The site on the spindle assembly checkpoint component MAD1 from Vairimorpha posed a mixed chemical problem: a strand offered backbone hydrogen bonds among polar and aliphatic side chains, while a nearby helix presented hydrophobic residues, a lysine and a glycine-rich end. A nanobody had to accommodate both surfaces.

Target sequence: MTSPLASITTDFENLKEYFIKYKKYITGILGYKIDLKDDKIILSSLYSFDSEDLLIFNINKENLELVNNSFASQFNNEIQIYLIKGGSVPAFLSAVTLNLFNQKTFT

Starting nanobody: EVQLQASGGGLVQAGGSLRLSCAASRSISGFKSMGWYRQAPGKQRELVASITIFGIIFYPDSVKGRFAISRDNAENTVYLQMNSLKPEDTAVYYCNTYTPSGREFWGQGTQVTVSS

Computed backbone of the complex, before any changes:
Amino acid sequence: MTSPLASITTDFENLKEYFIKYKKYITGILGYKIDLKDDKIILSSLYSFDSEDLLIFNINKENLELVNNSFASQFNNEIQIYLIKGGSVPAFLSAVTLNLFNQKTFT
Amino acid sequence: EVQLQASGGGLVQAGGSLRLSCAASRSISGFKSMGWYRQAPGKQRELVASITIFGIIFYPDSVKGRFAISRDNAENTVYLQMNSLKPEDTAVYYCNTYTPSGREFWGQGTQVTVSS
């Protein structure tokens, strides 16, 4: 006979496994591992060369701020074209993905 | 066509604060982004803050932690709060916007002078 606590624990473990699998597929489809930590959204590209090559957005109430760290500064052109002029984070992230993919695959 | 009206410049002591305003002649909800730029004599115009219609903000290192861009959707106005001002911040400040088609519109400049 399962107690209510044992049933809740089993449901929680099943949900965790599903979420891990879901995150893996989304990472593969979108090309970024996405973590939420301490009011930051942290993106690690599948095509980055270094585990510390991260795109970071600070969460400030209703706004997100792209942190101009050393990695992001390599993409000043993509920031100007797609983020600032284009107003599109998805376009910016796609452009970063293409840049990294091209560097890793064709050089 | 859109018209942008920048205001709020002036003379301020180092360490002081100013708040710039940029009012648009029509709704900004359809425009991709608005930004603040500055140009000192003999220098290139440079970005100091940008905000998209979805609230995505970007600052260059030169103003990070001192300047804050914000948006008032009800008034179609974008603000630049400038704190801890330095003489190096002395420049003419311009606001701009990018339309959905990628066209760029600029306001008239407002002078900011920071004395030591």

All structures and binding outcomes here were computed, with no affinity measurements behind them. Numbering runs sequentially along each chain, not by an antibody scheme.

In the starting model, the binder's CDR2 paired with the target strand, while CDR1 and CDR3 met the helix end.

Round 1 changed serine 50 to leucine and isoleucine 57 to threonine in the binder's CDR2. Ser50 had touched target Ile84; Ile57 had touched target Asn63 and Glu65, with backbone hydrogen bonds to Leu64 and Leu66. The pair was predicted to favor binding and became the current lead. Leu50 reached target Leu83 as well as Ile84, Thr57 lost only Glu65, and binder Ile56 left target Leu83. Better hydrophobic coverage of the helix may have helped, though neither mutation was tested alone.

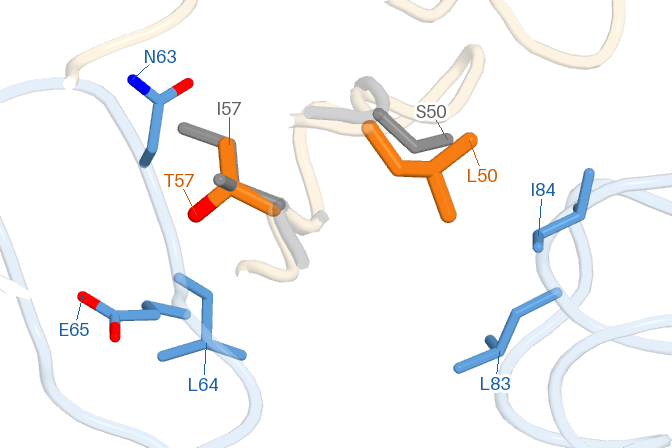
Serine 50 to leucine and isoleucine 57 to threonine, with old side chains gray, new ones orange, and target Asn63, Leu64, Glu65, Leu83 and Ile84 blue. These views use one predicted model apiece and draw its polar contacts as dashes; only those that persist from model to model count as bonds in the text.

Round 2 changed tyrosine 98 to leucine in CDR3, where the ring lay against target Ile84 and Lys85. Modelling placed it far below the current lead. No reliable binding geometry emerged, suggesting that leucine could not replace the ring's broad surface.

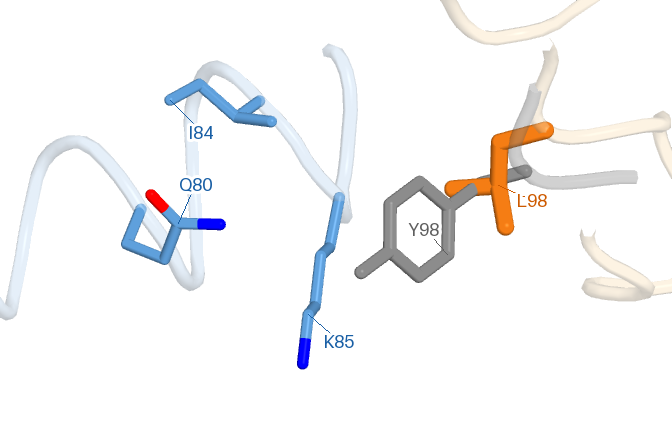
Tyrosine 98 to leucine, beside target Gln80, Ile84 and Lys85.

Round 3 combined isoleucine 56 to serine with tyrosine 98 to isoleucine. Binder Ile56 had touched target Leu64 and Val89, and Tyr98 the helix. Together they were predicted to make the binder far less potent. The complex was uncertain; either loss of nonpolar surface could have been responsible.

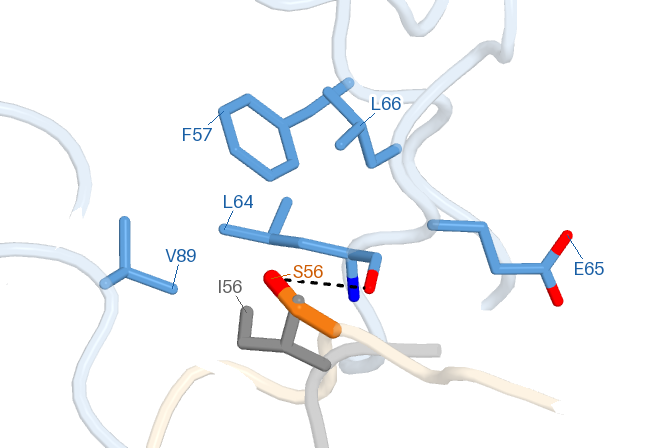
Isoleucine 56 to serine, near target Phe57, Leu64, Leu66 and Val89.

Round 4 changed tyrosine 98 to tryptophan, against target Ile84 and Lys85. Here, predicted binding worsened sharply. Tryptophan kept both contacts, and binder Ser33 gained packing against target Ile84, so the contacts did not explain the loss.

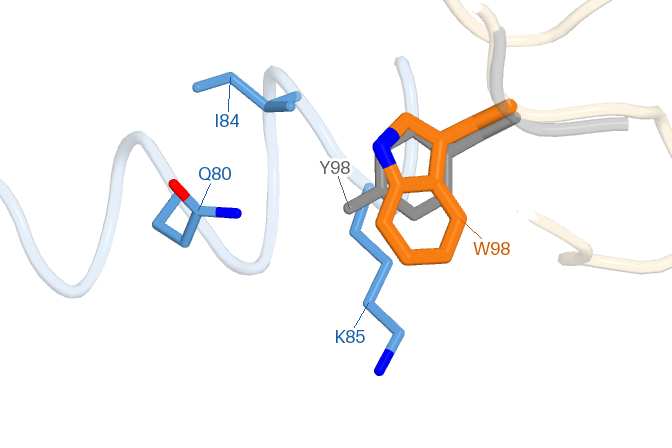
Tyrosine 98 to tryptophan, beside target Gln80, Ile84 and Lys85.

Round 5 paired threonine 52 to lysine, at CDR2's contact with target Gly87, with tyrosine 98 to phenylalanine at the helix. The computed verdict was much worse binding, without a dependable pose. Lysine may have crowded the glycine, or the tyrosine hydroxyl may have mattered; the two effects were not separated.

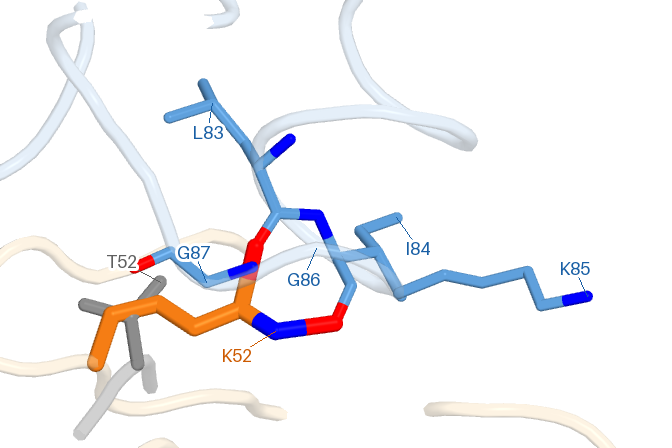
Threonine 52 to lysine, with target Leu83 through Gly87.

Round 6 changed tyrosine 98 to threonine and glycine 102 to aspartate, both in CDR3. Gly102 had only grazed target Lys85, which Tyr98 also touched. The combination was predicted to be strongly unfavorable. The binder could not be placed reliably, and any attraction between aspartate and that lysine apparently failed to rescue it.

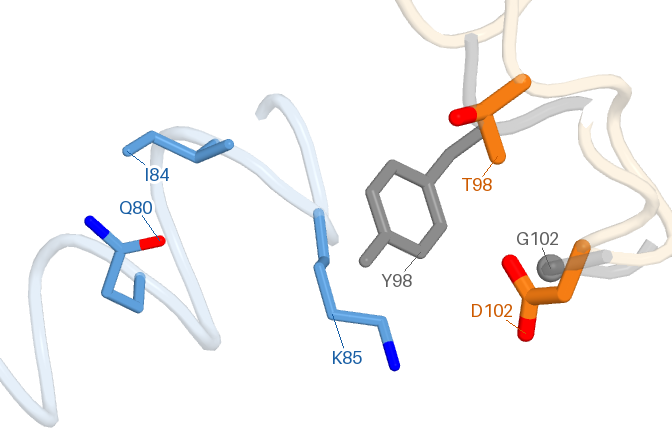
Tyrosine 98 to threonine and glycine 102 to aspartate, near target Gln80, Ile84 and Lys85.

Round 7 changed serine 33 to tryptophan in CDR1, where serine hydrogen-bonded to the backbone of target Ile84. The prediction fell far below the current lead. No convincing complex formed, plausibly because a bulky indole could not occupy this close polar contact.

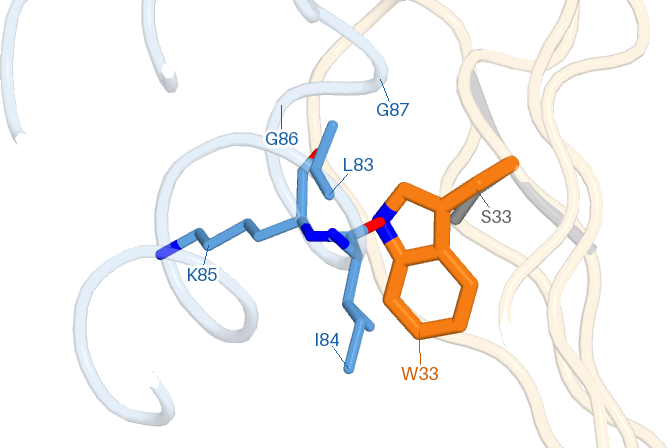
Serine 33 to tryptophan, overlaid on the earlier pose with target Leu83 through Gly87.

Round 8 changed threonine 57 to histidine, at the binder position touching target Asn63 and pairing with Leu64 and Leu66. The variant was expected to bind far less potently. Its pose was unresolved; losing a beta-branched residue, which favors extended backbone, may have weakened strand pairing.

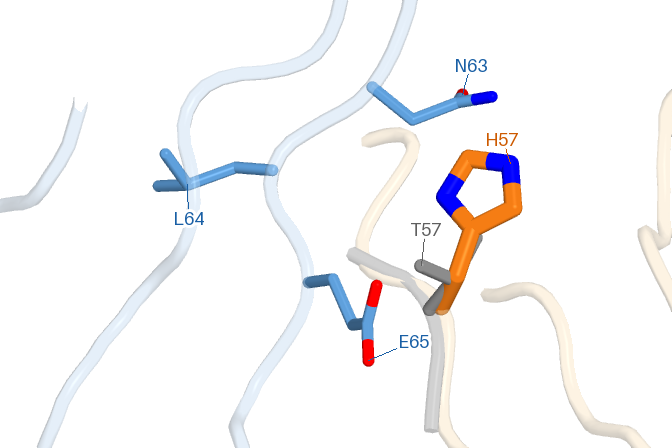
Threonine 57 to histidine, overlaid on the earlier pose with target Asn63, Leu64 and Glu65.

Round 9 changed phenylalanine 58 to leucine in CDR2, where the ring spanned target Leu66, Asn68 and Ile79. Modelled binding worsened. Leucine retained only Leu66, and binder Leu50 lost target Leu83, suggesting that the ring's reach helped bridge strand and helix.

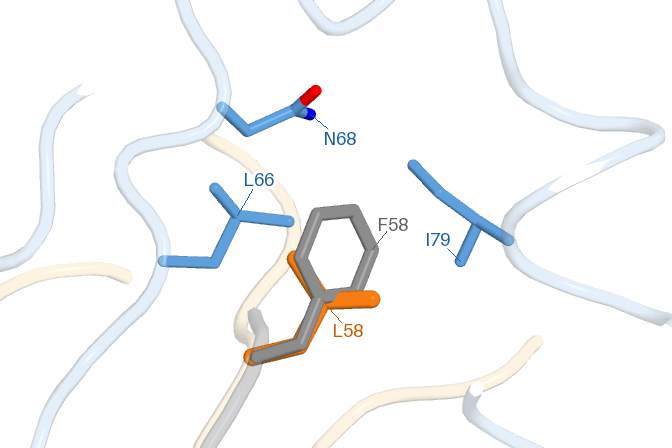
Phenylalanine 58 to leucine, beside target Leu66, Asn68 and Ile79.

Round 10 changed glycine 55 to isoleucine in CDR2, where glycine shared a backbone hydrogen bond with target Leu64. The predicted verdict was weaker binding. That bond survived, Ile55 reached target Asn63, and binder Ser33 added packing against target Ile84. A branched hydrophobe may have suited this polar neighbor or the local backbone poorly.

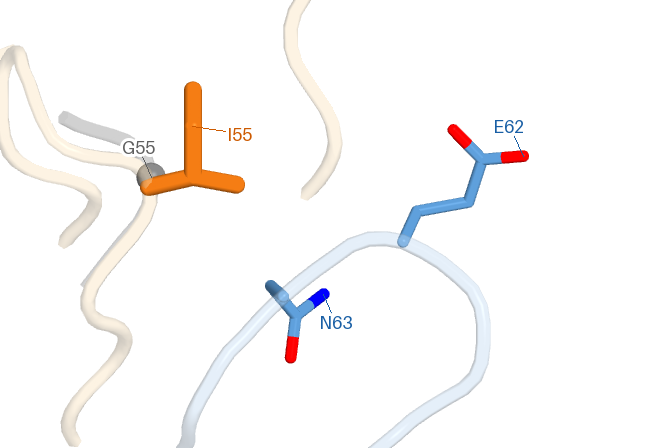
Glycine 55 to isoleucine, near target Glu62 and Asn63.

Round 11 combined threonine 52 to asparagine with phenylalanine 58 to tyrosine. The threonine had touched target Gly87, and the phenylalanine target Leu66, Asn68 and Ile79. The pair was computed to be highly unfavorable. No trustworthy pose resulted; a buried hydroxyl or a poorly fitting amide could have contributed.

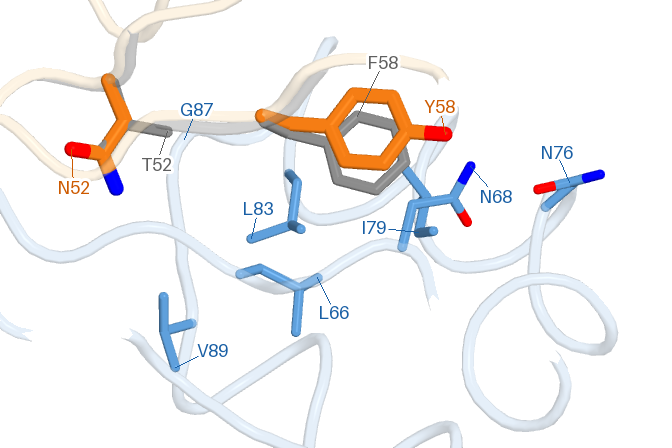
Threonine 52 to asparagine and phenylalanine 58 to tyrosine, overlaid on the earlier pose with target Leu66, Asn68, Ile79 and Gly87.

Round 12 changed phenylalanine 58 to serine, again facing target Leu66, Asn68 and Ile79. Modelling put it far below the current lead. Its placement was uncertain, consistent with serine supplying even less hydrophobic surface than leucine had.

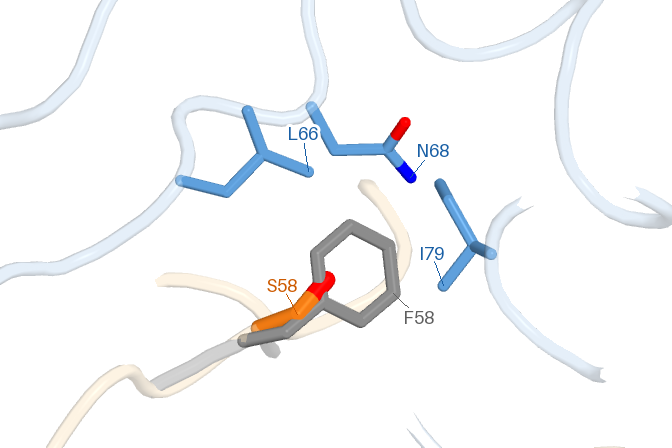
Phenylalanine 58 to serine, beside target Leu66, Asn68 and Ile79.

Round 13 changed tyrosine 98 to histidine, against target Ile84 and Lys85. This was predicted to leave the binder much less potent, and gave no settled pose. Together with leucine and tryptophan, it suggested a need for tyrosine's particular size and chemistry.

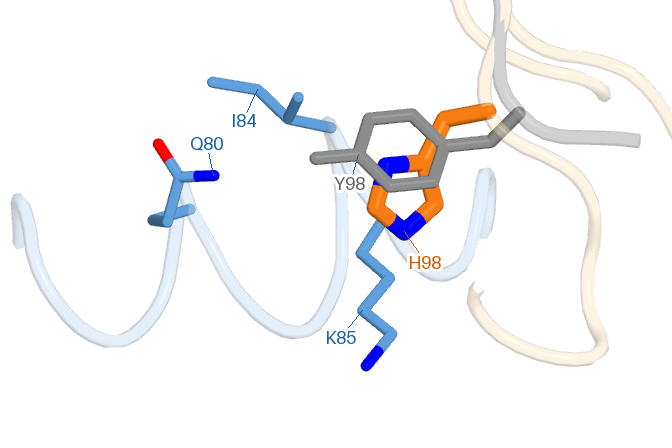
Tyrosine 98 to histidine, overlaid on the earlier pose with target Gln80, Ile84 and Lys85.

Round 14 changed lysine 32 to glutamine in CDR1, where lysine rested against target Gly86. Computed binding deteriorated greatly. The geometry was unreliable, but lysine's positive charge may have complemented the backbone carbonyls at the helix end.

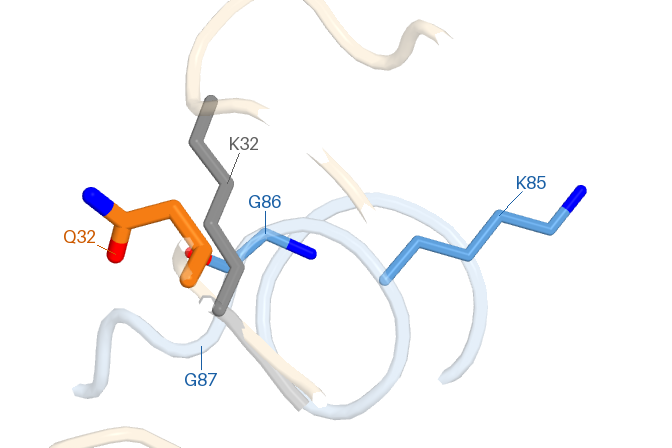
Lysine 32 to glutamine, near target Lys85, Gly86 and Gly87.

Round 15 changed lysine 32 to methionine at the same contact with target Gly86. The modelled verdict was far weaker binding, with no credible pose. A long, uncharged chain apparently did not suffice, again pointing toward charge.

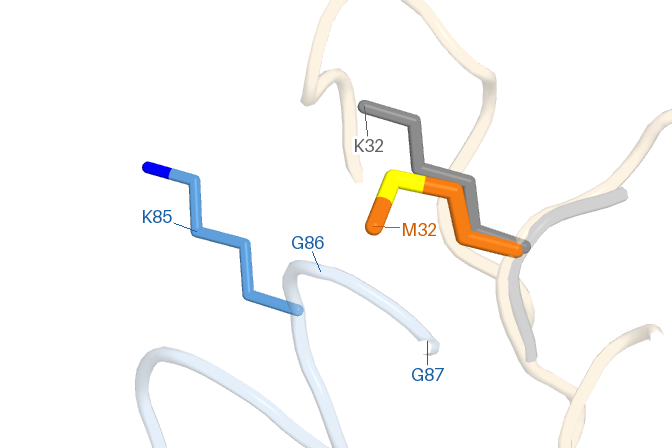
Lysine 32 to methionine, overlaid on the earlier pose with target Lys85, Gly86 and Gly87.

Round 16 changed threonine 57 to valine, where the binder touched target Asn63 and paired with the strand. The mutation was predicted to be roughly neutral and was not kept. Valine preserved these interactions and added target Glu65, suggesting that beta-branched shape mattered more than the hydroxyl.

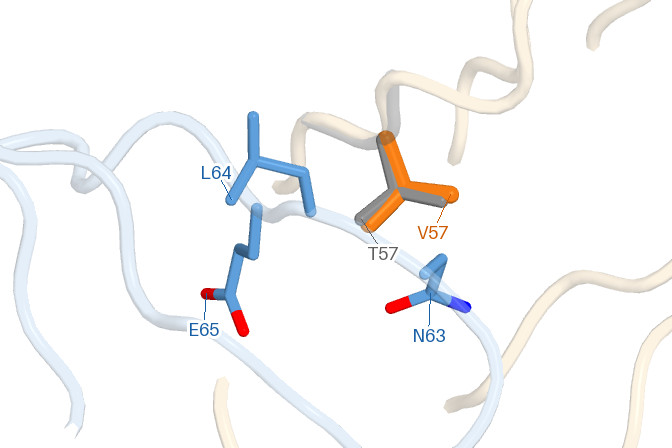
Threonine 57 to valine, beside target Asn63, Leu64 and Glu65.

Round 17 changed isoleucine 56 to valine, against target Leu64 and Val89. The prediction placed it above the current lead, which it replaced. Its contacts were unchanged and did not explain the gain, though a smaller hydrophobe may have fitted more easily.

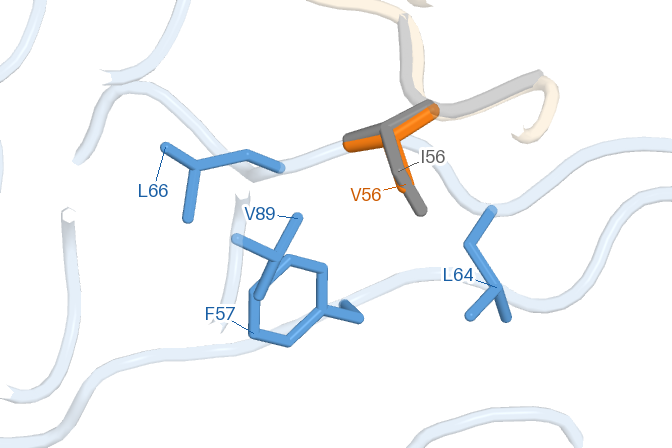
Isoleucine 56 to valine, near target Phe57, Leu64, Leu66 and Val89.

Round 18 changed glycine 55 to asparagine, at the backbone hydrogen bond to target Leu64. It was predicted to make the binder more potent and was carried forward. Asn55 kept the bond and touched target Asn63. Isoleucine had done likewise, so the benefit probably reflected asparagine's polarity or its tolerance of glycine-like backbone angles.

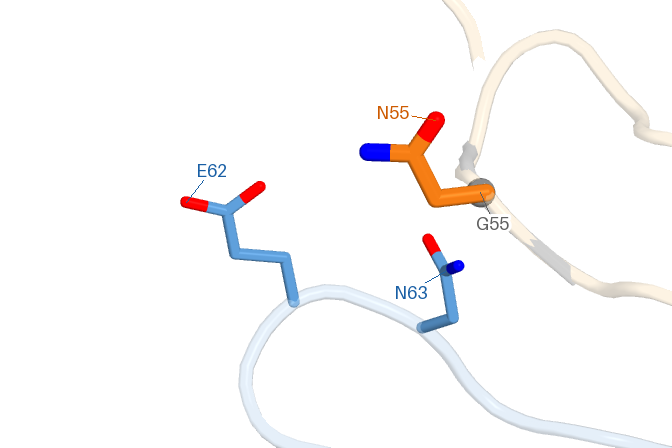
Glycine 55 to asparagine, near target Glu62 and Asn63.

Round 19 changed glycine 102 to tryptophan, where CDR3 brushed target Lys85. Predicted binding worsened greatly against the current lead. Tryptophan contacted target Lys85 and Gly86, but accommodating its bulk may have strained the loop.

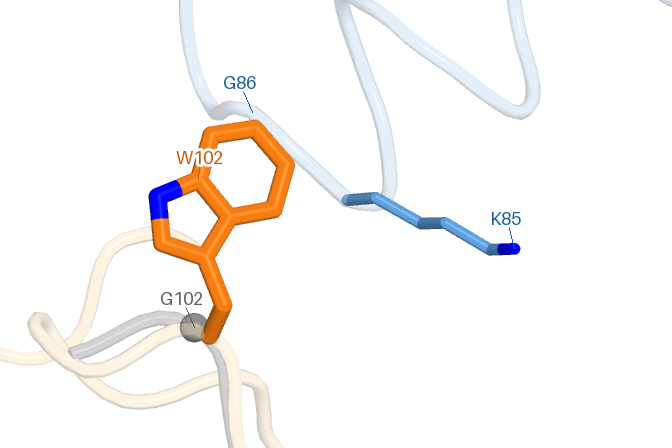
Glycine 102 to tryptophan, beside target Lys85 and Gly86.

The best design was that of round 18, carrying Leu50, Asn55, Val56 and Thr57. Its interface was confidently modelled, and its predicted binding was far better than at the start.

Final sequence: EVQLQASGGGLVQAGGSLRLSCAASRSISGFKSMGWYRQAPGKQRELVALITIFNVTFYPDSVKGRFAISRDNAENTVYLQMNSLKPEDTAVYYCNTYTPSGREFWGQGTQVTVSS

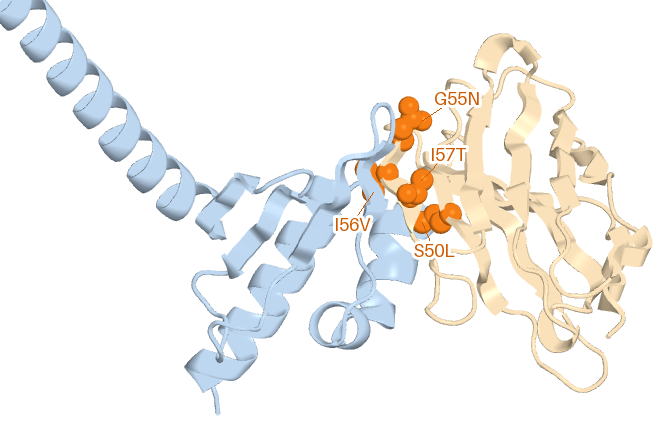
The final complex, with the target pale blue, the binder pale orange and side chains differing from the start as orange spheres.

Along the target strand, the predictions favored backbone pairing through binder positions 55 and 57, with asparagine at 55 and a small beta-branched residue at 57. They favored compact valine at 56 against target Leu64 and Val89, and phenylalanine at 58 bridging to the helix. Leucine at 50 covered target Leu83 and Ile84, although its benefit was seen only alongside Thr57.

At the helix end, they favored retaining the binder's positive Lys32, small hydrogen-bonding Ser33, aromatic Tyr98 and flexible Gly102; support for Thr52 came only from paired mutations. They argued against replacing Tyr98 or Lys32, shrinking Phe58, and placing isoleucine at 55, histidine at 57 or tryptophan at 33 or 102, even where the new side chain touched more of the target.